Changing a minibinder against a methylamine utilization protein

The target is a methylamine utilization protein from Rhodanobacteraceae, possibly a single domain of it. Its binding site consists mostly of loops, which mix aromatic and aliphatic side chains with polar and charged ones.

Target sequence: MFVRRMAQALAWGVVSMATQAATHADGGDIAGHVELAANPGQTLATGEVTDTVVYFVPAAGAPRLHPGAYTVNSVDMDFRPGAMVVPAGSKIRFANLDQVLHNVYSSTPGSVFDYQFQKVGDVVERRFTTPGPVLVSCNVHHFMEFDLLVLPTPYASSVGADGSFTLRHVPSGPGTLYFWNPRTQIRTQAVTAHGQNVTQRLVAIKPRVTTELHLGAGS

Starting binder, 67 residues with three helices: MENKDLSKEEKENVLASFKAFARAKPPSKEEIEKMIAQRRAKVENPKLNEDKREVYRAMIEYLESLL

This is the structural model for those sequences.
């Protein structure tokens, strides 16, 4: 009896394989873990991985976004916040609150602009539509930088203090996972979404900044 | 707000602030060379007005003095 039950279990194992294939066609959550590491000369604060965003861009479709209006201030010789994540189509006001002239420019492809010397009290506004990381800088103060991430998708989440994340209700099928922290280069991972777990490592190559996450509607 | 003119005081303010910041946070030789190249592109841009190009030229002169 025991030997026959083992043989029947192997036959049912083949049926189980077919059942797993059907489950892969269903949409679901993408969950996983992000490790944030530091290059030599960089330090990490406890729980700093929470500045990280994970997002999924389906290969097909144009998901609805909820763009907003936000402010970045030039104050104390810096941009504040030092980093921001916004849905594509969002507007950002750049206000000079210092008592010196500043500049707001970017050479990032798809978001090339230069507002020249921004006088004390001046405000300039820009809508950001091209997805991905944008580096905004000042031509007057050479280490003055603002890191922006323009999200093309509502399938996005911040990362928990333990490195965990969950993207909820992700449509099944092919697409790309993106992993971004303002201290790191963006990392990507081609996937076929089917309710799986993934892991990614990001490496901090520059100092931490204050970060604002505006992921939009829908989690 | 594109090519607003700069007063003499504003040009002096920008340049003084640029120099003060560079002294406080000294750039490396490689960073200086990159900063010069970026500002040279501004100097060569005919769409910028002359008072802005003048400031970028003065920044380049200062950066070259650090090499």
């Amino acid at each position: 009896m025991f030997v026959r039950r083992m043989a029947q279990a192997l036959a049912w194992g083949v049926v189980s394989m077919a059942t797993q294939a059907a489950t892969h066609a269903d949409g679901g959550d993408i969950a996983g873990h992000v490790e944030l590491a530091a290059n030599p000369g960089q330090t990490l604060a406890t729980g700093e991985v929470t500045d990280t965003v994970v997002y999924f861009v389906p290969a097909a479709g144009a998901p609805r976004l909820h763009p907003g209006a936000y402010t970045v201030n030039s104050v104390d010789m810096d941009f504040r916040p030092g980093a921001m994540v916004v849905p594509a189509g969002s507007k950002i006001r750049f206000a000079n609150l210092d008592q010196v002239l500043h500049n707001v420019y970017s050479s990032t492809p798809g978001s090339v602009f230069d507002y020249q010397f921004q006088k004390v009290g001046d405000v300039v506004e820009r809508r950001f539509t091209t997805p991905g990381p944008v580096l905004v800088s000042c031509n007057v103060h050479h280490f003055m930088e603002f890191d922006l991430l323009v999200l093309p998708t509502p399938y996005a989440s911040s990362v928990g203090a333990d490195g965990s994340f969950t993207l909820r209700h992700v449509p099944s099928g092919p697409g790309t996972l993106y992993f971004w922290n303002p201290r790191t280069q963006i990392r990507t991972q081609a996937v076929t979404a089917h309710g799986q777990n993934v892991t990614q490592r990001l490496v901090a190559i520059k100092p931490r900044v204050t970060t604002e996450l505006h992921l939009g509607a829908g989690s | 707000m594109e090519n607003k003119d700069l007063s003499k005081e504003e040009k002096e303010n920008v340049l003084a602030s640029f120099k003060a910041f560079a002294r406080a946070k000294p750039p490396s030789k490689e960073e200086i060379e990159k900063m010069i190249a970026q500002r040279r592109a501004k100097v060569e841009n005919p769409k910028l007005n002359e008072d802005k190009r003048e400031v970028y030229r003065a920044m380049i002169e200062y950066l070259e003095s650090l090499l």

All structures and binding effects here come from computer modelling, and none has been measured.

The binder's Leu6, in its opening loop, rests on target Phe117, while Ser17 in helix 1 touches target Val100 and hydrogen-bonds to His141. What do Leu6→Met and Ser17→Pro do together?

Result: Predicted affinity falls sharply, and the binder has no reliable placement. Proline may disrupt the helix, though the effects of the two changes cannot be separated.

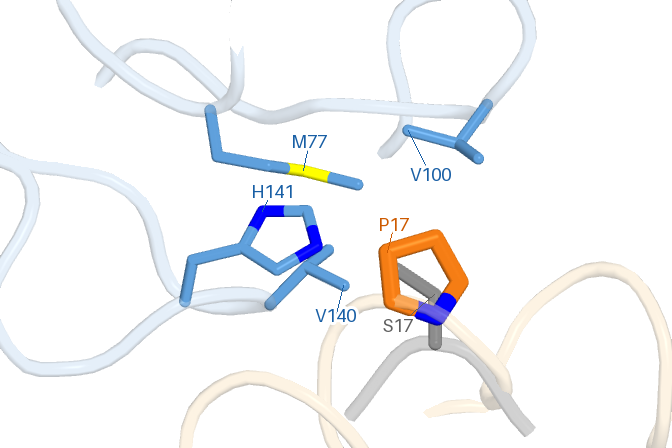
Ser17→Pro laid onto the earlier pose near target Val100 and His141, with the old side chain gray, the new one orange and target residues blue. Here and below, any dashes link polar atoms that lie close in one sampled model; the text follows the consensus of the predictions, so the two can differ.

Gln38 in binder helix 2 grazes target Tyr105, and Tyr56 in helix 3 lies against target Phe117. How does a mutant with Gln38→Glu and Tyr56→Phe fare?

Result: By the model, it is far less likely to bind, and its position is uncertain. The added charge, the missing hydroxyl or both could be responsible.

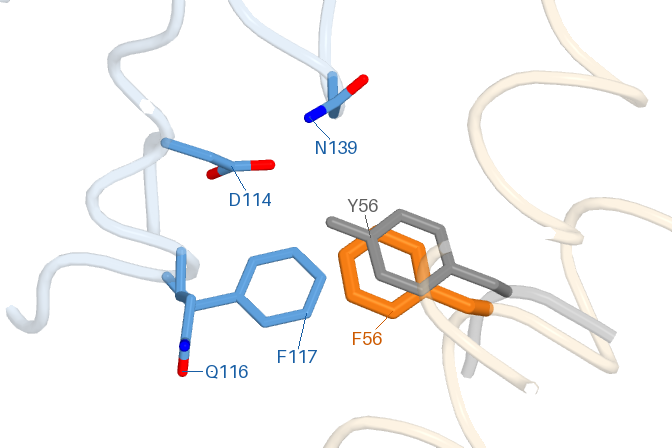
Tyr56→Phe near target Gln116, Phe117 and Asn139.

Lys25, in the loop after binder helix 1, leans on target Phe143 and makes a backbone hydrogen bond to His142. What follows from Lys25→Phe?

Result: Predicted affinity rises, and this mutant becomes the running best. Phe25 keeps both interactions, although binder Glu31 leaves Phe143. A ring probably suits this aromatic neighbor better than a flexible, charged chain does.

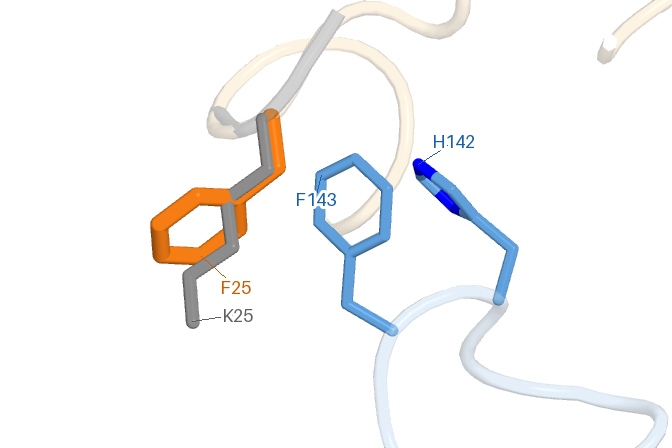
Lys25→Phe beside target His142 and Phe143.

In binder helix 2, Lys42 forms a salt bridge with target Asp114. What does the same swap, Lys42→Phe, do here?

Result: The change is computed to be strongly unfavorable. The ring reaches target Asn139, but the salt bridge goes, as does a hydrogen bond from binder Tyr56 to target Gln116. The new packing apparently cannot replace the charge pair.

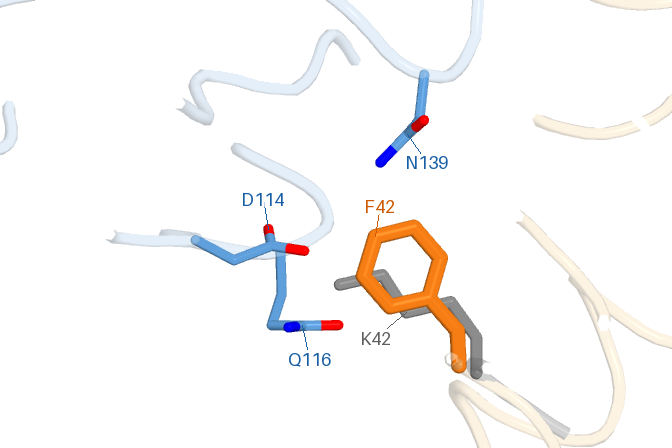
Lys42→Phe with target Asp114, Gln116 and Asn139.

Return to binder Gln38, at the edge of target Tyr105. What about Gln38→His?

Result: Predicted affinity holds roughly level, so the change is not kept. His38 settles against Tyr105 and hydrogen-bonds to target Asn139. Binder Glu31 regains target Phe143, while Tyr56 trades its bond to target Gln116 for contact with Asn139. Extra contacts need not bring a net gain.

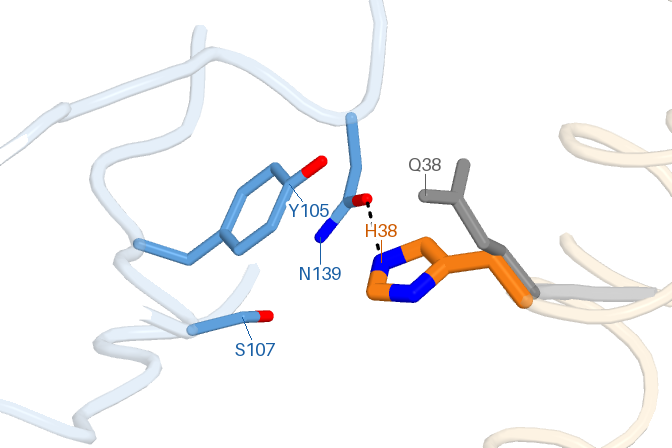
Gln38→His with target Tyr105, Ser107 and Asn139.

Binder Leu6 sits against target Phe117. What happens with Leu6→Ser alone?

Result: Binding becomes much less likely by the model, which finds no convincing complex. Small, polar serine presumably cannot cover the ring as leucine does.

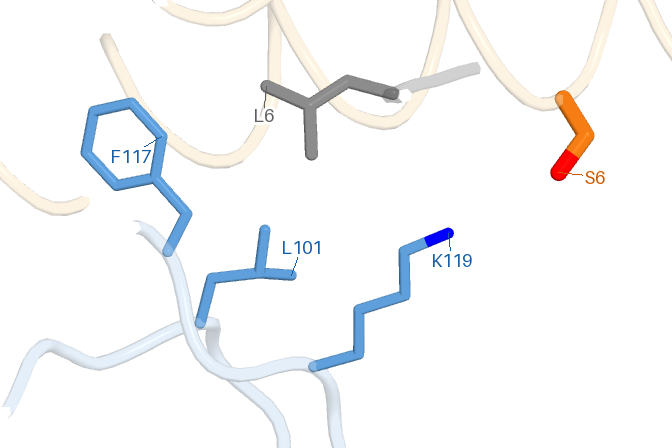
Leu6→Ser laid onto the earlier pose near target Leu101, Phe117 and Lys119.

The running best still has Gln38 brushing target Tyr105. How does Gln38→Val compare?

Result: Predicted affinity falls. Valine only skims target Tyr105 and Asn139, and binder Tyr56 loses its bond to target Gln116. That bond also went with histidine at no net cost, so valine's short reach or poor fit to helices seems a likelier cause.

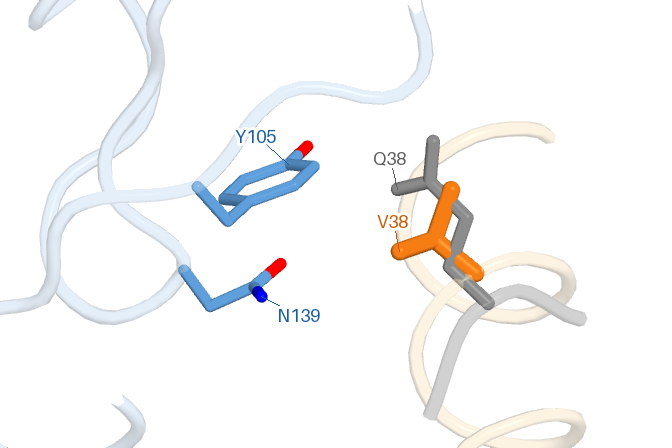
Gln38→Val beside target Tyr105 and Asn139.

Phe21 in binder helix 1 nestles among target Met77, His141, His142 and Phe143. What is the effect of Phe21→Ile?

Result: It is computed to be highly unfavorable. Isoleucine retains only His141 and Phe143. Binder Asn13 also loses its bond to the backbone of target Leu101, and Ser17 leaves target Val100. The smaller side chain probably underfills the space.

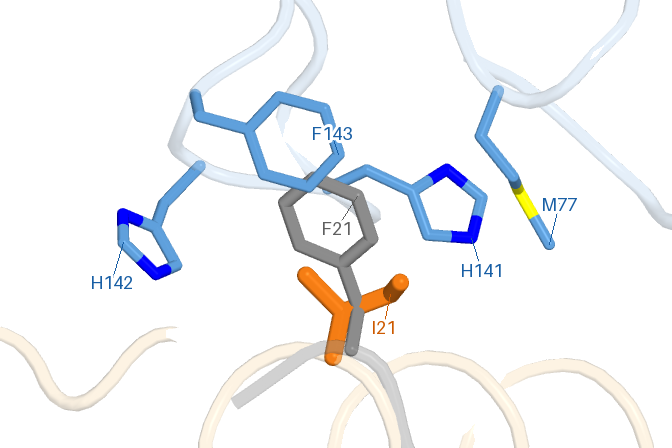
Phe21→Ile among target Met77, His141, His142 and Phe143.

With the same Phe21 and the same neighbors, what does Phe21→Tyr do?

Result: This mutant is more likely to bind, by the model, and Tyr21 joins Phe25 in the running best. Tyrosine keeps the old ring's partners, and binder Glu31 again meets target Phe143. Ring shape seems to preserve the fit, but no new hydrogen bond explains the gain.

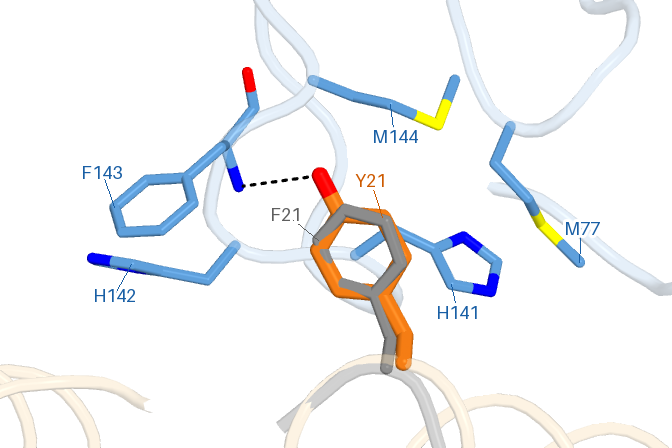
Phe21→Tyr among target Met77, His141, His142 and Phe143.

Glu10 in binder helix 1 touches target Leu101 and forms a salt bridge with Lys119, while binder Tyr56 lies on target Phe117. What comes of Glu10→Trp with Tyr56→Leu?

Result: Predicted affinity drops steeply, with no dependable bound arrangement. A charge partner and an aromatic ring are removed at once, so neither can be singled out.

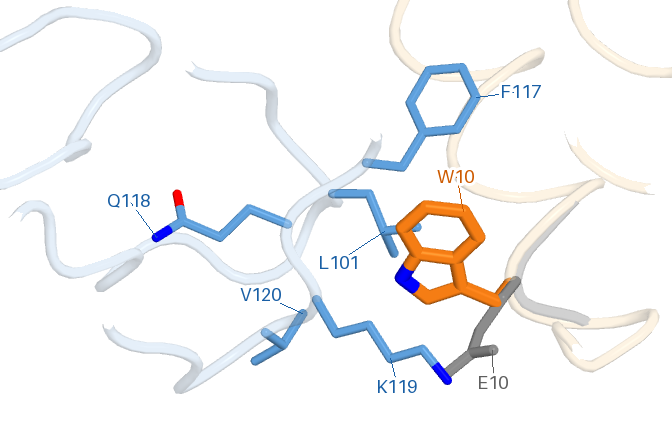
Glu10→Trp laid onto the earlier pose near target Leu101, Phe117 and Lys119.

Asn13 in binder helix 1 now touches target Leu101 and hydrogen-bonds to the backbone of Gln99 and Leu101. How does Asn13→Thr turn out?

Result: The change is computed to be unfavorable. Threonine makes no lasting contact with the target, probably because its hydroxyl cannot reach as far as the amide.

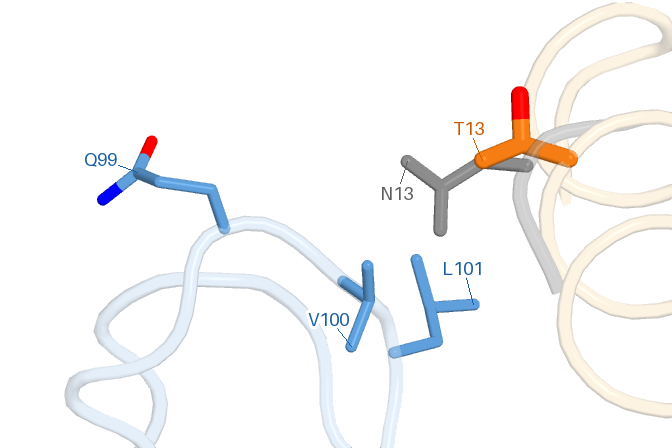
Asn13→Thr beside target Gln99, Val100 and Leu101.

In the binder's opening loop, Asp5 makes a backbone hydrogen bond to target Lys119, and Leu6 covers target Phe117. What do Asp5→Lys and Leu6→Gln do?

Result: The mutant is far less likely to bind, by the model, and cannot be placed with confidence. This echoes the polar serine at position 6, although a positive charge near Lys119 may contribute.

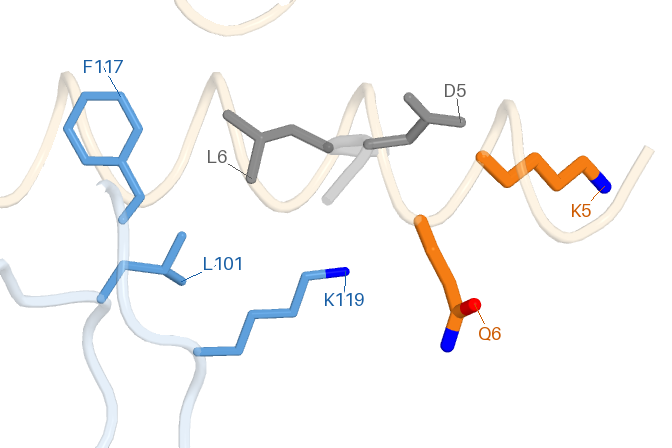
Asp5→Lys and Leu6→Gln laid onto the earlier pose near target Leu101, Phe117 and Lys119.

Binder Asn13 holds the target backbone at Gln99 and Leu101, while Gln38 now has no stable partner on the target. What if Asn13→Gln is paired with Gln38→His?

Result: Predicted affinity rises, and both changes enter the running best. Gln13 gives up the backbone bonds and takes over target Val100 from binder Ser17. His38 meets target Tyr105 and hydrogen-bonds to Asn139, which binder Tyr56 now lies against too. Histidine alone was neutral in an earlier design, but Gln13 is untested alone, so the credit belongs to the pair.

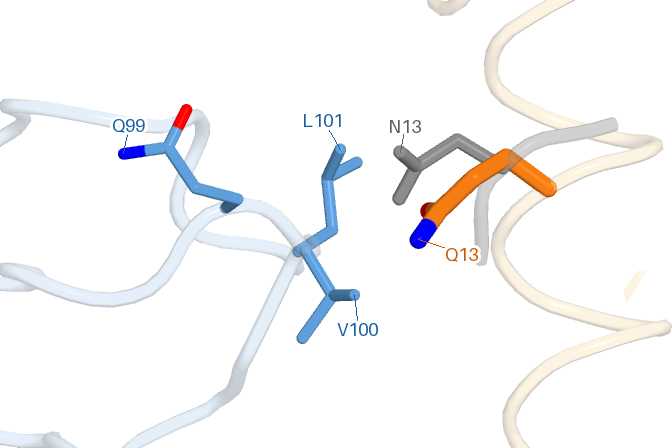
Asn13→Gln beside target Gln99, Val100 and Leu101.

Val14 in binder helix 1 sits among target Leu101, Phe117 and Val140. What does Val14→His bring?

Result: A large fall in predicted affinity follows, and no clear binding mode emerges. Histidine is probably too bulky and polar for this hydrophobic cluster.

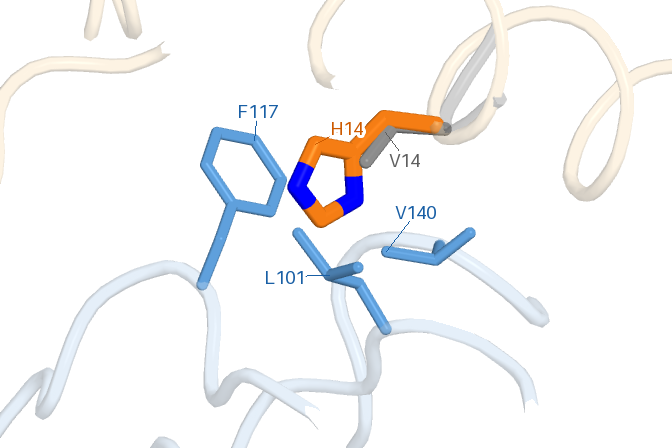
Val14→His laid onto the earlier pose among target Leu101, Phe117 and Val140.

Binder Gln13 lies along target Val100. How about Gln13→Lys?

Result: By the model, binding is less likely. Lysine finds no steady hold on the target, perhaps because its charge favors water over the nonpolar valine.

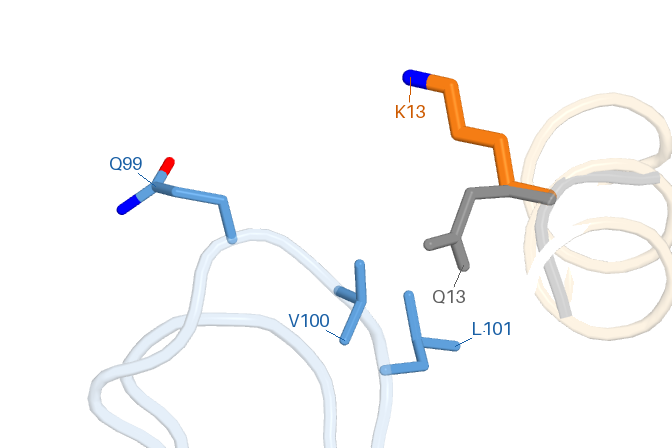
Gln13→Lys beside target Gln99, Val100 and Leu101.

Binder Tyr21 now contacts target His141, His142 and Phe143. What does Tyr21→Ile do in this setting?

Result: It is computed to be unfavorable. Isoleucine picks up target Met77 but loses His142, and binder Glu31 leaves target Phe143. Both isoleucine mutants miss His142, which suggests that a ring spans this patch better.

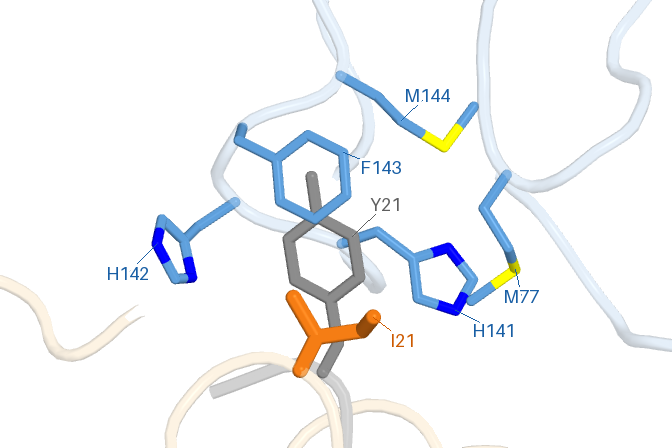
Tyr21→Ile among target Met77, His141, His142 and Phe143.

The overall best design carries Asn13→Gln, Phe21→Tyr, Lys25→Phe and Gln38→His. Its predicted binding is far better than that of the starting binder, and its interface is modelled with confidence.

Final sequence: MENKDLSKEEKEQVLASFKAYARAFPPSKEEIEKMIAHRRAKVENPKLNEDKREVYRAMIEYLESLL

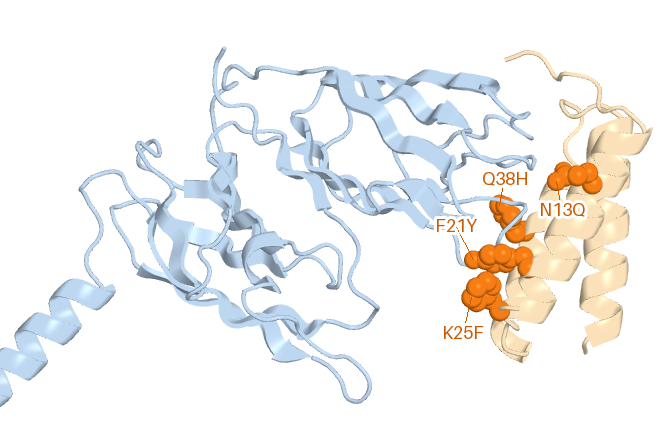
The final complex, with the target pale blue, the binder pale orange and the side chains that differ from the start as orange spheres.

What, then, does this target want? The predictions favor nonpolar cover for target Phe117 and its neighbors, supplied by binder Leu6 and a compact Val14, with helix 3 alongside. At target His142 and Phe143 they favor aromatic rings, the binder's Tyr21 and Phe25. They also favor keeping a positive Lys42 opposite target Asp114, and taking Gln13 and His38 together, against target Val100 and around Tyr105 and Asn139 respectively. Binder Asp5, Glu10, Ser17 and Tyr56 look worth retaining, though each is changed only as part of a pair.

The predictions argue against polar side chains at binder positions 6 and 14, isoleucine at 21, threonine or lysine at 13, valine at 38, and trading the salt bridge at 42 for a ring.